# An antibody interface on a Soboliphyme baturini bromodomain

This site asks a binder to cover hydrophobic and aromatic side chains while also satisfying nearby acids, bases and exposed loop backbone. Burying a polar group without a partner is costly, so shape and hydrogen bonding have to be solved together.

The target is a bromo domain-containing protein from Soboliphyme baturini, possibly a single domain of it: MVVRPRTEFLLNVVDSLAKKDDLNVFAQPVLEQEVPGYHRIIKKPIDLAAMREKILNFECRSLVSLEQDFMLMISNCLKFNRKNPYYYKYGLRMKEEVGLFC

The starting binder is an antibody Fv: VH: QVQLQESGPGLVKPSETLSLTCTVSGGSSYLIMNIWGWIRQPPGKGLEWIGSISGGGSTNYNPSLKSRVTISVDTSKNQFSLKMNSMTAADTAVYYCARLLYSNDSDNPGVPDTFILYWGQGTLVTVSS VL: QSALTQPPSVSGAPGQRVAISCTGSSANIGDESEVHWYQQLPRTAPKLLIYGNKYRPSGVPDRFSGSQSGTSASLVITGLQPEDEADYFCQSFDISLNANVFGTGTKVTVL

Folding the sequences together gives this model.
Amino acid sequence: MVVRPRTEFLLNVVDSLAKKDDLNVFAQPVLEQEVPGYHRIIKKPIDLAAMREKILNFECRSLVSLEQDFMLMISNCLKFNRKNPYYYKYGLRMKEEVGLFC
Amino acid sequence: QVQLQESGPGLVKPSETLSLTCTVSGGSSYLIMNIWGWIRQPPGKGLEWIGSISGGGSTNYNPSLKSRVTISVDTSKNQFSLKMNSMTAADTAVYYCARLLYSNDSDNPGVPDTFILYWGQGTLVTVSS
Amino acid sequence: QSALTQPPSVSGAPGQRVAISCTGSSANIGDESEVHWYQQLPRTAPKLLIYGNKYRPSGVPDRFSGSQSGTSASLVITGLQPEDEADYFCQSFDISLNANVFGTGTKVTVL
């Protein structure tokens, strides 16, 4: 079980952002049963666990590609929570954190 | 699967304060707004909104009860609570705790329209001398 | 008195269609306030049946449907089953009160 240096680097970037996700809002996929209507509103769902899988499967091989997934993840949060000031502000903070890594 | 369980005394004397706690277990705290609410139902009668508290601590109360009601959250214990002062016989009811979500089908940021996704099992509170 | 008015009861035979109205005002049913519906089986807590005027959460049979027009909403049950015998409540947000309001409740009886 040898992890390539680029794979390890990208996984470390995901883990660093996950540490900023205090409420685990992005940790796992959103389940429709727990949040009715989510997949009607959000057409391209993405979360930190899915990003780790893409890195491990060599479907995500660059920081640029990873940044695009982070920005999609945050955009989904802002769209879904536009009526929820608390989570909207949380999404804006996470957007700033992504900017610092990139 | 989210589960909600009410706890507190089943009997309260007139003029005293009702204190109920709801313990939240299971489920996930994803992208959703954590809105926690209380509803009551007098025996054999309809449902009455009491109020709610959001993840940022913002509260919404039924105007007819607002002077007597406090809803609070303790995130360290995964609990939220209801206190209702000056109880009378008219306050005898089954009290439900609840998890609410915003209704999110339009891009209009208008009215904070919510629905109740999960209800607790309810606890009967009797106000009797 | 009540912000949302429902008929006290409706009845139907198994297999029939029943409809439950929820009548409000521009303050609580309309462009900005969607209607949600709950089923309360005997001696149980209410359960979400319809949200956002017309959407069924997972597990609710498609014989339940909701609609909204003007300042009124309707819950329709087709193919009525004995297990549908319950109380049904509508709910919306009232802009004037700045609070959620429930309908007066409707008992559905299966004959």

All structures and outcomes here are computed predictions, with no experimental test behind them. Antibody residues carry HC (heavy chain) or LC (light chain), and unprefixed residues belong to the target. Numbering is sequential along each chain.

## CDR-H1 and its surroundings

HC Tyr30Arg/HC Leu31Phe/LC Tyr51His is a poorer predicted binder than the starting design. HC Arg30 trades the tyrosine's packing against Val30 for a hydrogen bond to the Gln28 backbone, and HC Phe31 finds no lasting partner. LC Tyr51 rests on Pro36 and hydrogen-bonds to Arg40 and the Gly37 backbone, whereas the shorter histidine only grazes this patch.

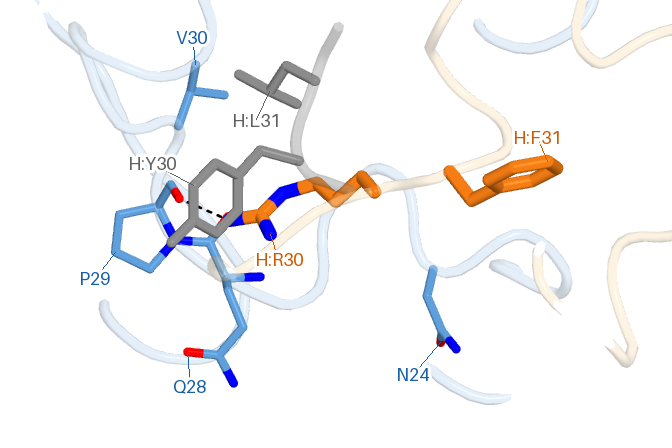
HC Tyr30Arg/HC Leu31Phe near Gln28 and Val30, with the old binder laid onto the new pose, old side chains in gray, new ones in orange and target residues in blue. Here and below, any dashes link polar atoms that lie close in one sampled model; some don't hold up in repeat predictions, and the text doesn't count them.

With HC Leu31Ile/HC Ile35Leu/HC Gly56Arg/HC Asp105Gly, predicted binding is weaker than at the start. Glycine cannot keep the salt bridge from HC Asp105 to Arg40, but the mutant's placement is too uncertain for contacts to explain the result.

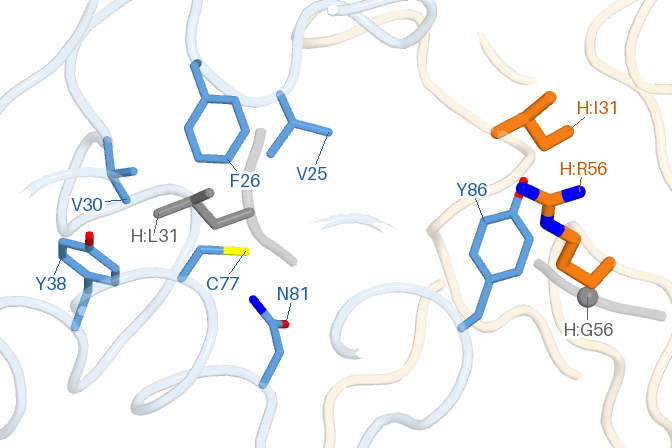
HC Leu31Ile/HC Gly56Arg laid onto the earlier design's pose, with Val25, Val30 and Tyr86.

## CDR-H3 between Arg40 and Lys83

HC Ser29Arg/HC Met33Leu/HC Asn104Pro/HC Ser106Asn makes predicted binding far stronger and becomes the best design so far. HC Pro104 gives up the asparagine's hydrogen bond to the Phe80 backbone but sits against Gly37, Ile41 and Phe80, a largely nonpolar surface that plausibly suits its ring. HC Arg29 reaches the Val25 backbone, where serine made only glancing contacts nearby.

Backbone hydrogen bonds to Lys83 now come from HC Asn106, HC Asn108 and HC Val111 instead of HC Ser103. HC Leu33 loses the methionine's contact with Asn84 and Tyr87. No single substitution can take the credit, and all four carry forward.

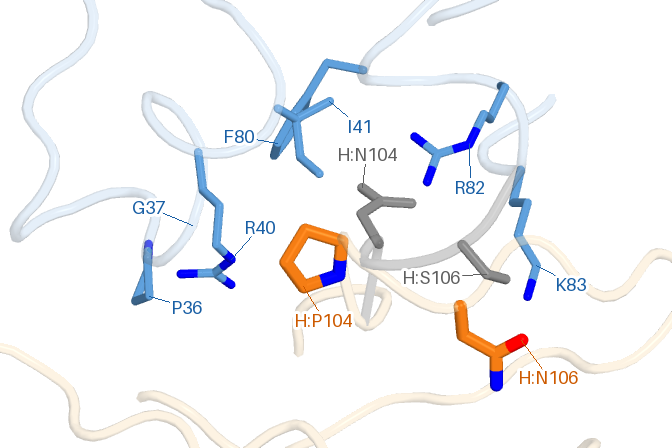
HC Asn104Pro/HC Ser106Asn with Gly37, Ile41, Phe80, Arg82 and Lys83.

HC Pro104Asp/LC Ser58Asn is a far poorer predicted binder than the best design so far. HC Asp104 loses the proline's packing and its backbone bond to Arg82, and HC Asn106 and HC Val111 release Lys83. LC position 58 stays peripheral. The likelier cause is therefore a charged, more flexible residue beside Ile41 and Phe80.

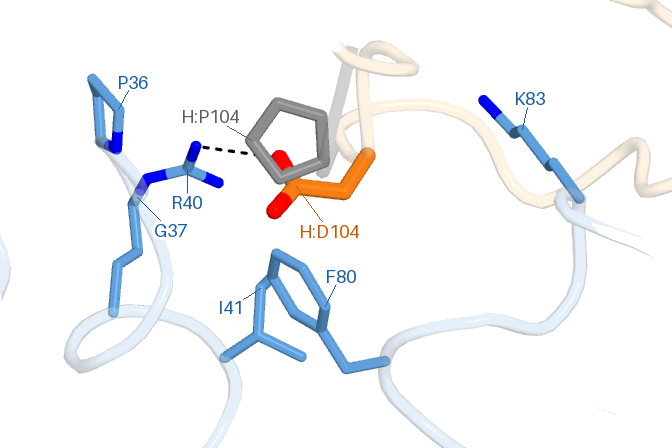
HC Pro104Asp with Arg40, Ile41, Phe80 and Lys83.

Predicted binding is weaker for HC Asp105Gly/HC Asn106Asp/LC Ser58Tyr. HC Gly105 bonds to Arg82 through its backbone, HC Asp106 leaves Lys83 for Ile41, and LC Tyr58 leans on Gln33. The salt bridges from HC Asp105 to Arg40 and from HC Asp107 to Arg82 disappear, suggesting that an acid one position along cannot do the same job.

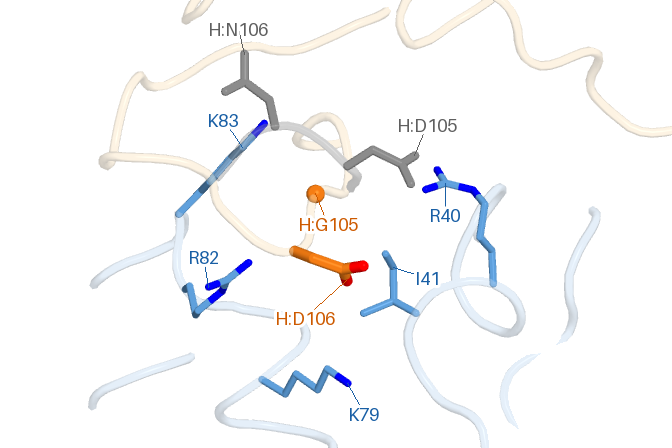
HC Asp105Gly/HC Asn106Asp with Arg40, Ile41, Arg82 and Lys83.

## The light chain at Pro36

HC Tyr102Phe/HC Asn106Gly/LC Tyr51Phe gives much weaker predicted binding. HC Phe102 keeps contact with Asn84 and adds Lys83, while the backbone bond at HC position 106 shifts from Lys83 to Arg82. LC Phe51 still covers Pro36, but without a hydroxyl it cannot bond to Gly37 or Arg40. That loss and a looser CDR-H3 may both contribute.

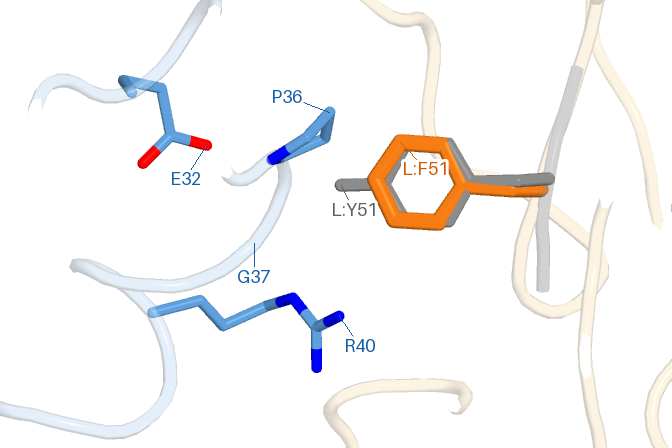
LC Tyr51Phe with Pro36, Gly37 and Arg40.

The mutant HC Tyr30His/LC Tyr51Thr is a poorer predicted binder. HC His30 settles against Leu23, whereas tyrosine only brushed Tyr87, but LC Thr51 makes no steady contact. Threonine has a hydroxyl, yet apparently lacks the reach that the tyrosine ring provides.

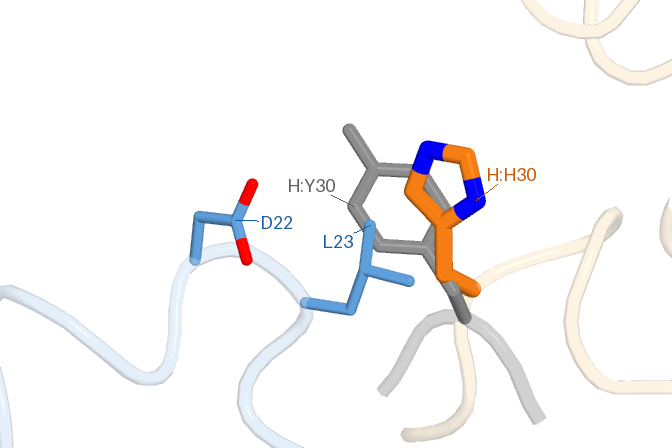
HC Tyr30His with Asp22 and Leu23.

## Heavy-chain loops from Leu23 to Pro36

With HC Ile32Ala/HC Asn34Gln/HC Leu101Gln, predicted binding is stronger, and all three substitutions are kept. HC Leu101 only skimmed Glu34, Val35 and Pro36, while glutamine hydrogen-bonds to the Pro36 backbone. HC Ala32 and HC Gln34 gain faint contact with Tyr86 and Tyr87, respectively. Satisfying a backbone carbonyl is a plausible source of the gain, though it is not isolated.

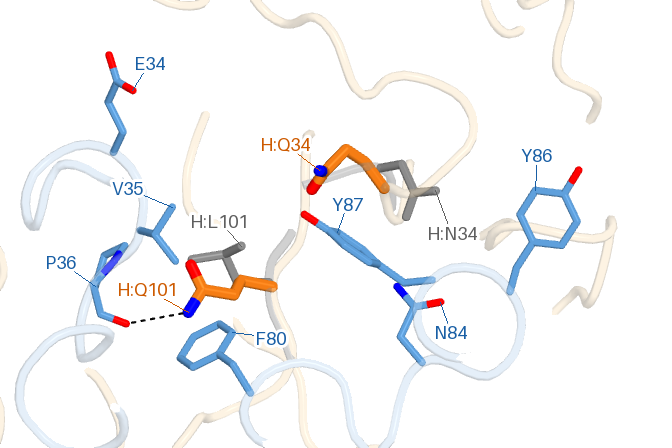
HC Leu101Gln/HC Asn34Gln with Val35, Pro36, Tyr86 and Tyr87.

HC Tyr30Pro/HC Leu117Pro is a better predicted binder and becomes the best design so far. HC Pro30 retains contact with Val25 and adds Leu23, and HC Pro117 lies on Pro36 as leucine did. Glu34 gains packing from HC Val2 and hydrogen bonds from HC Ser28. Because proline restricts the backbone, it may hold these loops in a favorable shape.

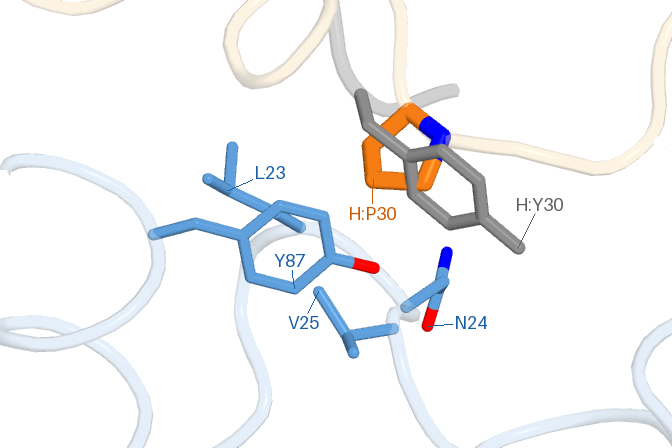
HC Tyr30Pro with Leu23, Val25 and Tyr87.

HC Arg29Glu/HC Phe115Pro weakens predicted binding. HC Glu29 preserves the arginine's contacts with Glu34, Val35 and Tyr87, but loses the bond to the Val25 backbone and puts an acid beside Glu34. HC Pro115 abandons the phenylalanine's contact with Pro36. Either substitution could be responsible.

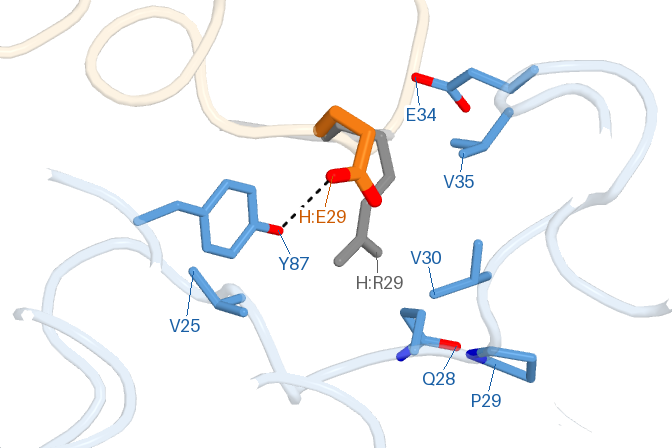
HC Arg29Glu with Val25, Glu34, Val35 and Tyr87.

For HC Ser28Trp/HC Arg29Pro/HC Asp105Tyr/HC Asn106Ser, predicted binding is weaker. HC Trp28 exchanges hydrogen bonds to Glu34 for bonds to the Asn24 and Val25 backbone, and covers Val30 and Val35. HC Pro29 keeps none of the arginine's contacts, HC Tyr105 replaces the Arg40 salt bridge with packing, and HC Ser106 bonds to Arg82 instead of Lys83. The added aromatic surface seems not to repay the polar losses.

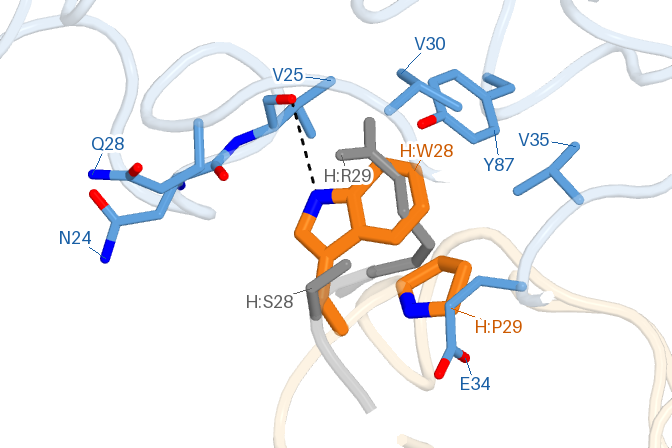
HC Ser28Trp/HC Arg29Pro with Asn24, Val25, Val30, Glu34 and Val35.

HC Ala32Pro/HC Gln101Ser yields a far poorer predicted binder. HC Ser101 still bonds to the Pro36 backbone, and HC Pro32 gains a backbone bond to Tyr87. HC Val2 and HC Arg29 lose their hold on Glu34, perhaps because CDR-H1 shifts, but the contacts do not readily explain so large a drop.

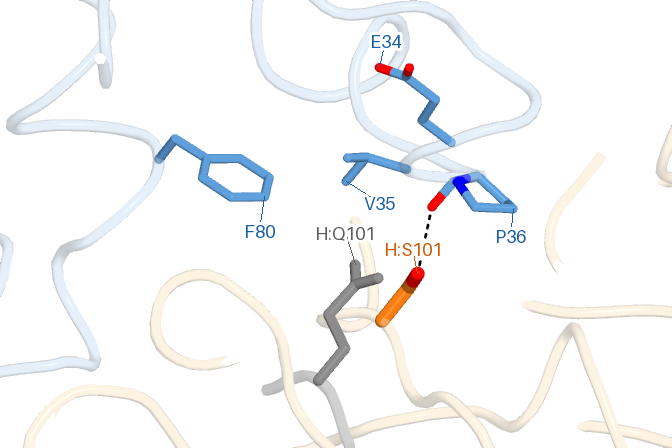
HC Gln101Ser with Glu34, Val35, Pro36 and Phe80.

## Around Pro36 and Arg40

Predicted binding is far weaker with HC Phe115Tyr/LC Tyr55Ser. HC Tyr115 swaps packing against Pro36 for a hydrogen bond to its backbone, and LC Ser55 hardly reaches Arg40, against which the tyrosine lay. Broad ring contact appears to be worth more here than the new bond.

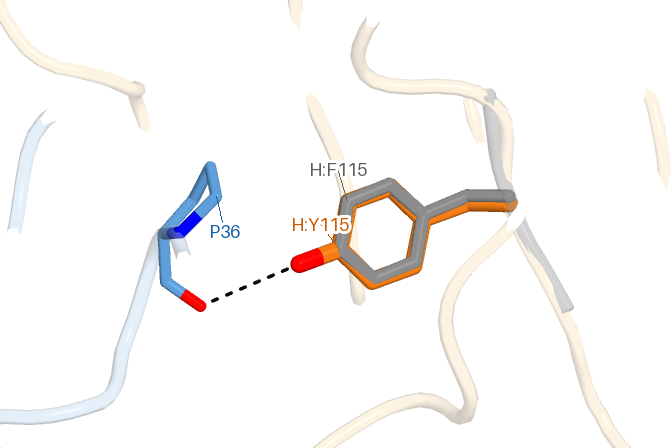
HC Phe115Tyr with Pro36.

HC Gly56Lys/HC Arg99Ser/HC Asp105Trp/LC Ser58Asn is a much poorer predicted binder. HC Lys56 gains contact with Tyr86, and LC Asn58 remains marginal. HC Ser99 loses the arginine's bond to the Glu34 backbone. HC Trp105 lies on Gly37 and Ile41, while Arg40 loses its salt bridge and its bond to LC Tyr51. These polar losses probably outweigh the new packing.

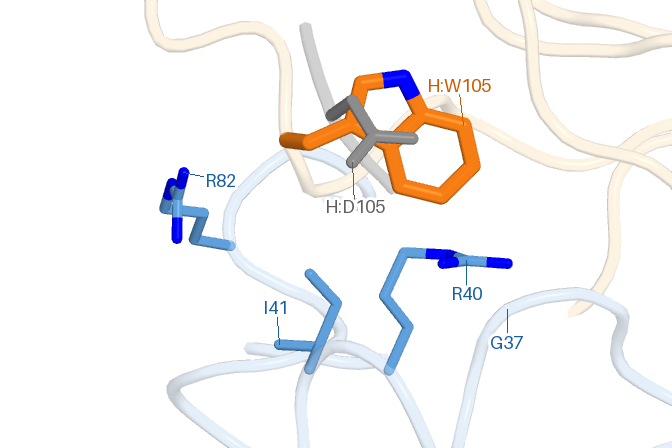
HC Asp105Trp with Gly37, Arg40, Ile41 and Arg82.

## The whole interface

The best design overall is a far better predicted binder than the start. It combines HC Ser29Arg/HC Met33Leu/HC Asn104Pro/HC Ser106Asn, HC Ile32Ala/HC Asn34Gln/HC Leu101Gln and HC Tyr30Pro/HC Leu117Pro with an unchanged light chain, and its interface is modelled with confidence.

Its sequence is: VH: QVQLQESGPGLVKPSETLSLTCTVSGGSRPLALQIWGWIRQPPGKGLEWIGSISGGGSTNYNPSLKSRVTISVDTSKNQFSLKMNSMTAADTAVYYCARLQYSPDNDNPGVPDTFIPYWGQGTLVTVSS VL: QSALTQPPSVSGAPGQRVAISCTGSSANIGDESEVHWYQQLPRTAPKLLIYGNKYRPSGVPDRFSGSQSGTSASLVITGLQPEDEADYFCQSFDISLNANVFGTGTKVTVL

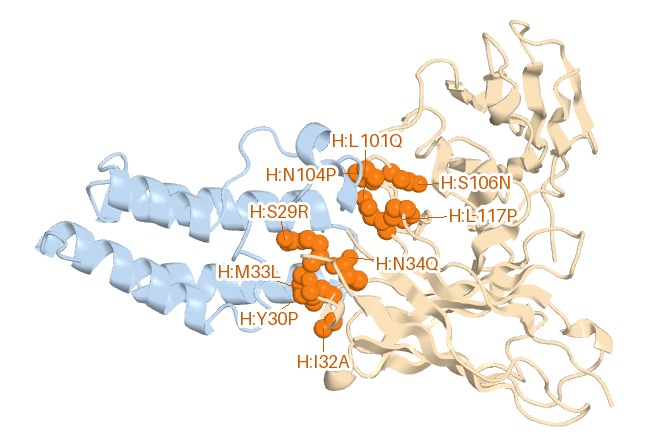
The final complex, with the target in pale blue, the binder in pale orange and side chains that differ from the start as orange spheres.

Because substitutions come in groups, preferences at single positions are inferences. In CDR-H3, the predictions favor a compact, nonpolar HC Pro104 against Ile41 and Phe80, acids at HC positions 105 and 107 for Arg40 and Arg82, and a backbone that can bond to Lys83. Around Pro36 and Arg40, they favor the rings of HC Phe115, HC Pro117, LC Tyr51 and LC Tyr55, with hydrogen bonds from HC Gln101 and the LC Tyr51 hydroxyl.

In CDR-H1, they favor a small polar HC Ser28 and a long, basic HC Arg29 at Glu34, whose backbone also bonds to HC Arg99. HC Pro30 and HC Leu33 supply nonpolar cover around Leu23. The changes they disfavor include acids at HC positions 29 or 104, proline at HC positions 29 or 32, trimming the light-chain tyrosines, and trading the Arg40 salt bridge for bulk.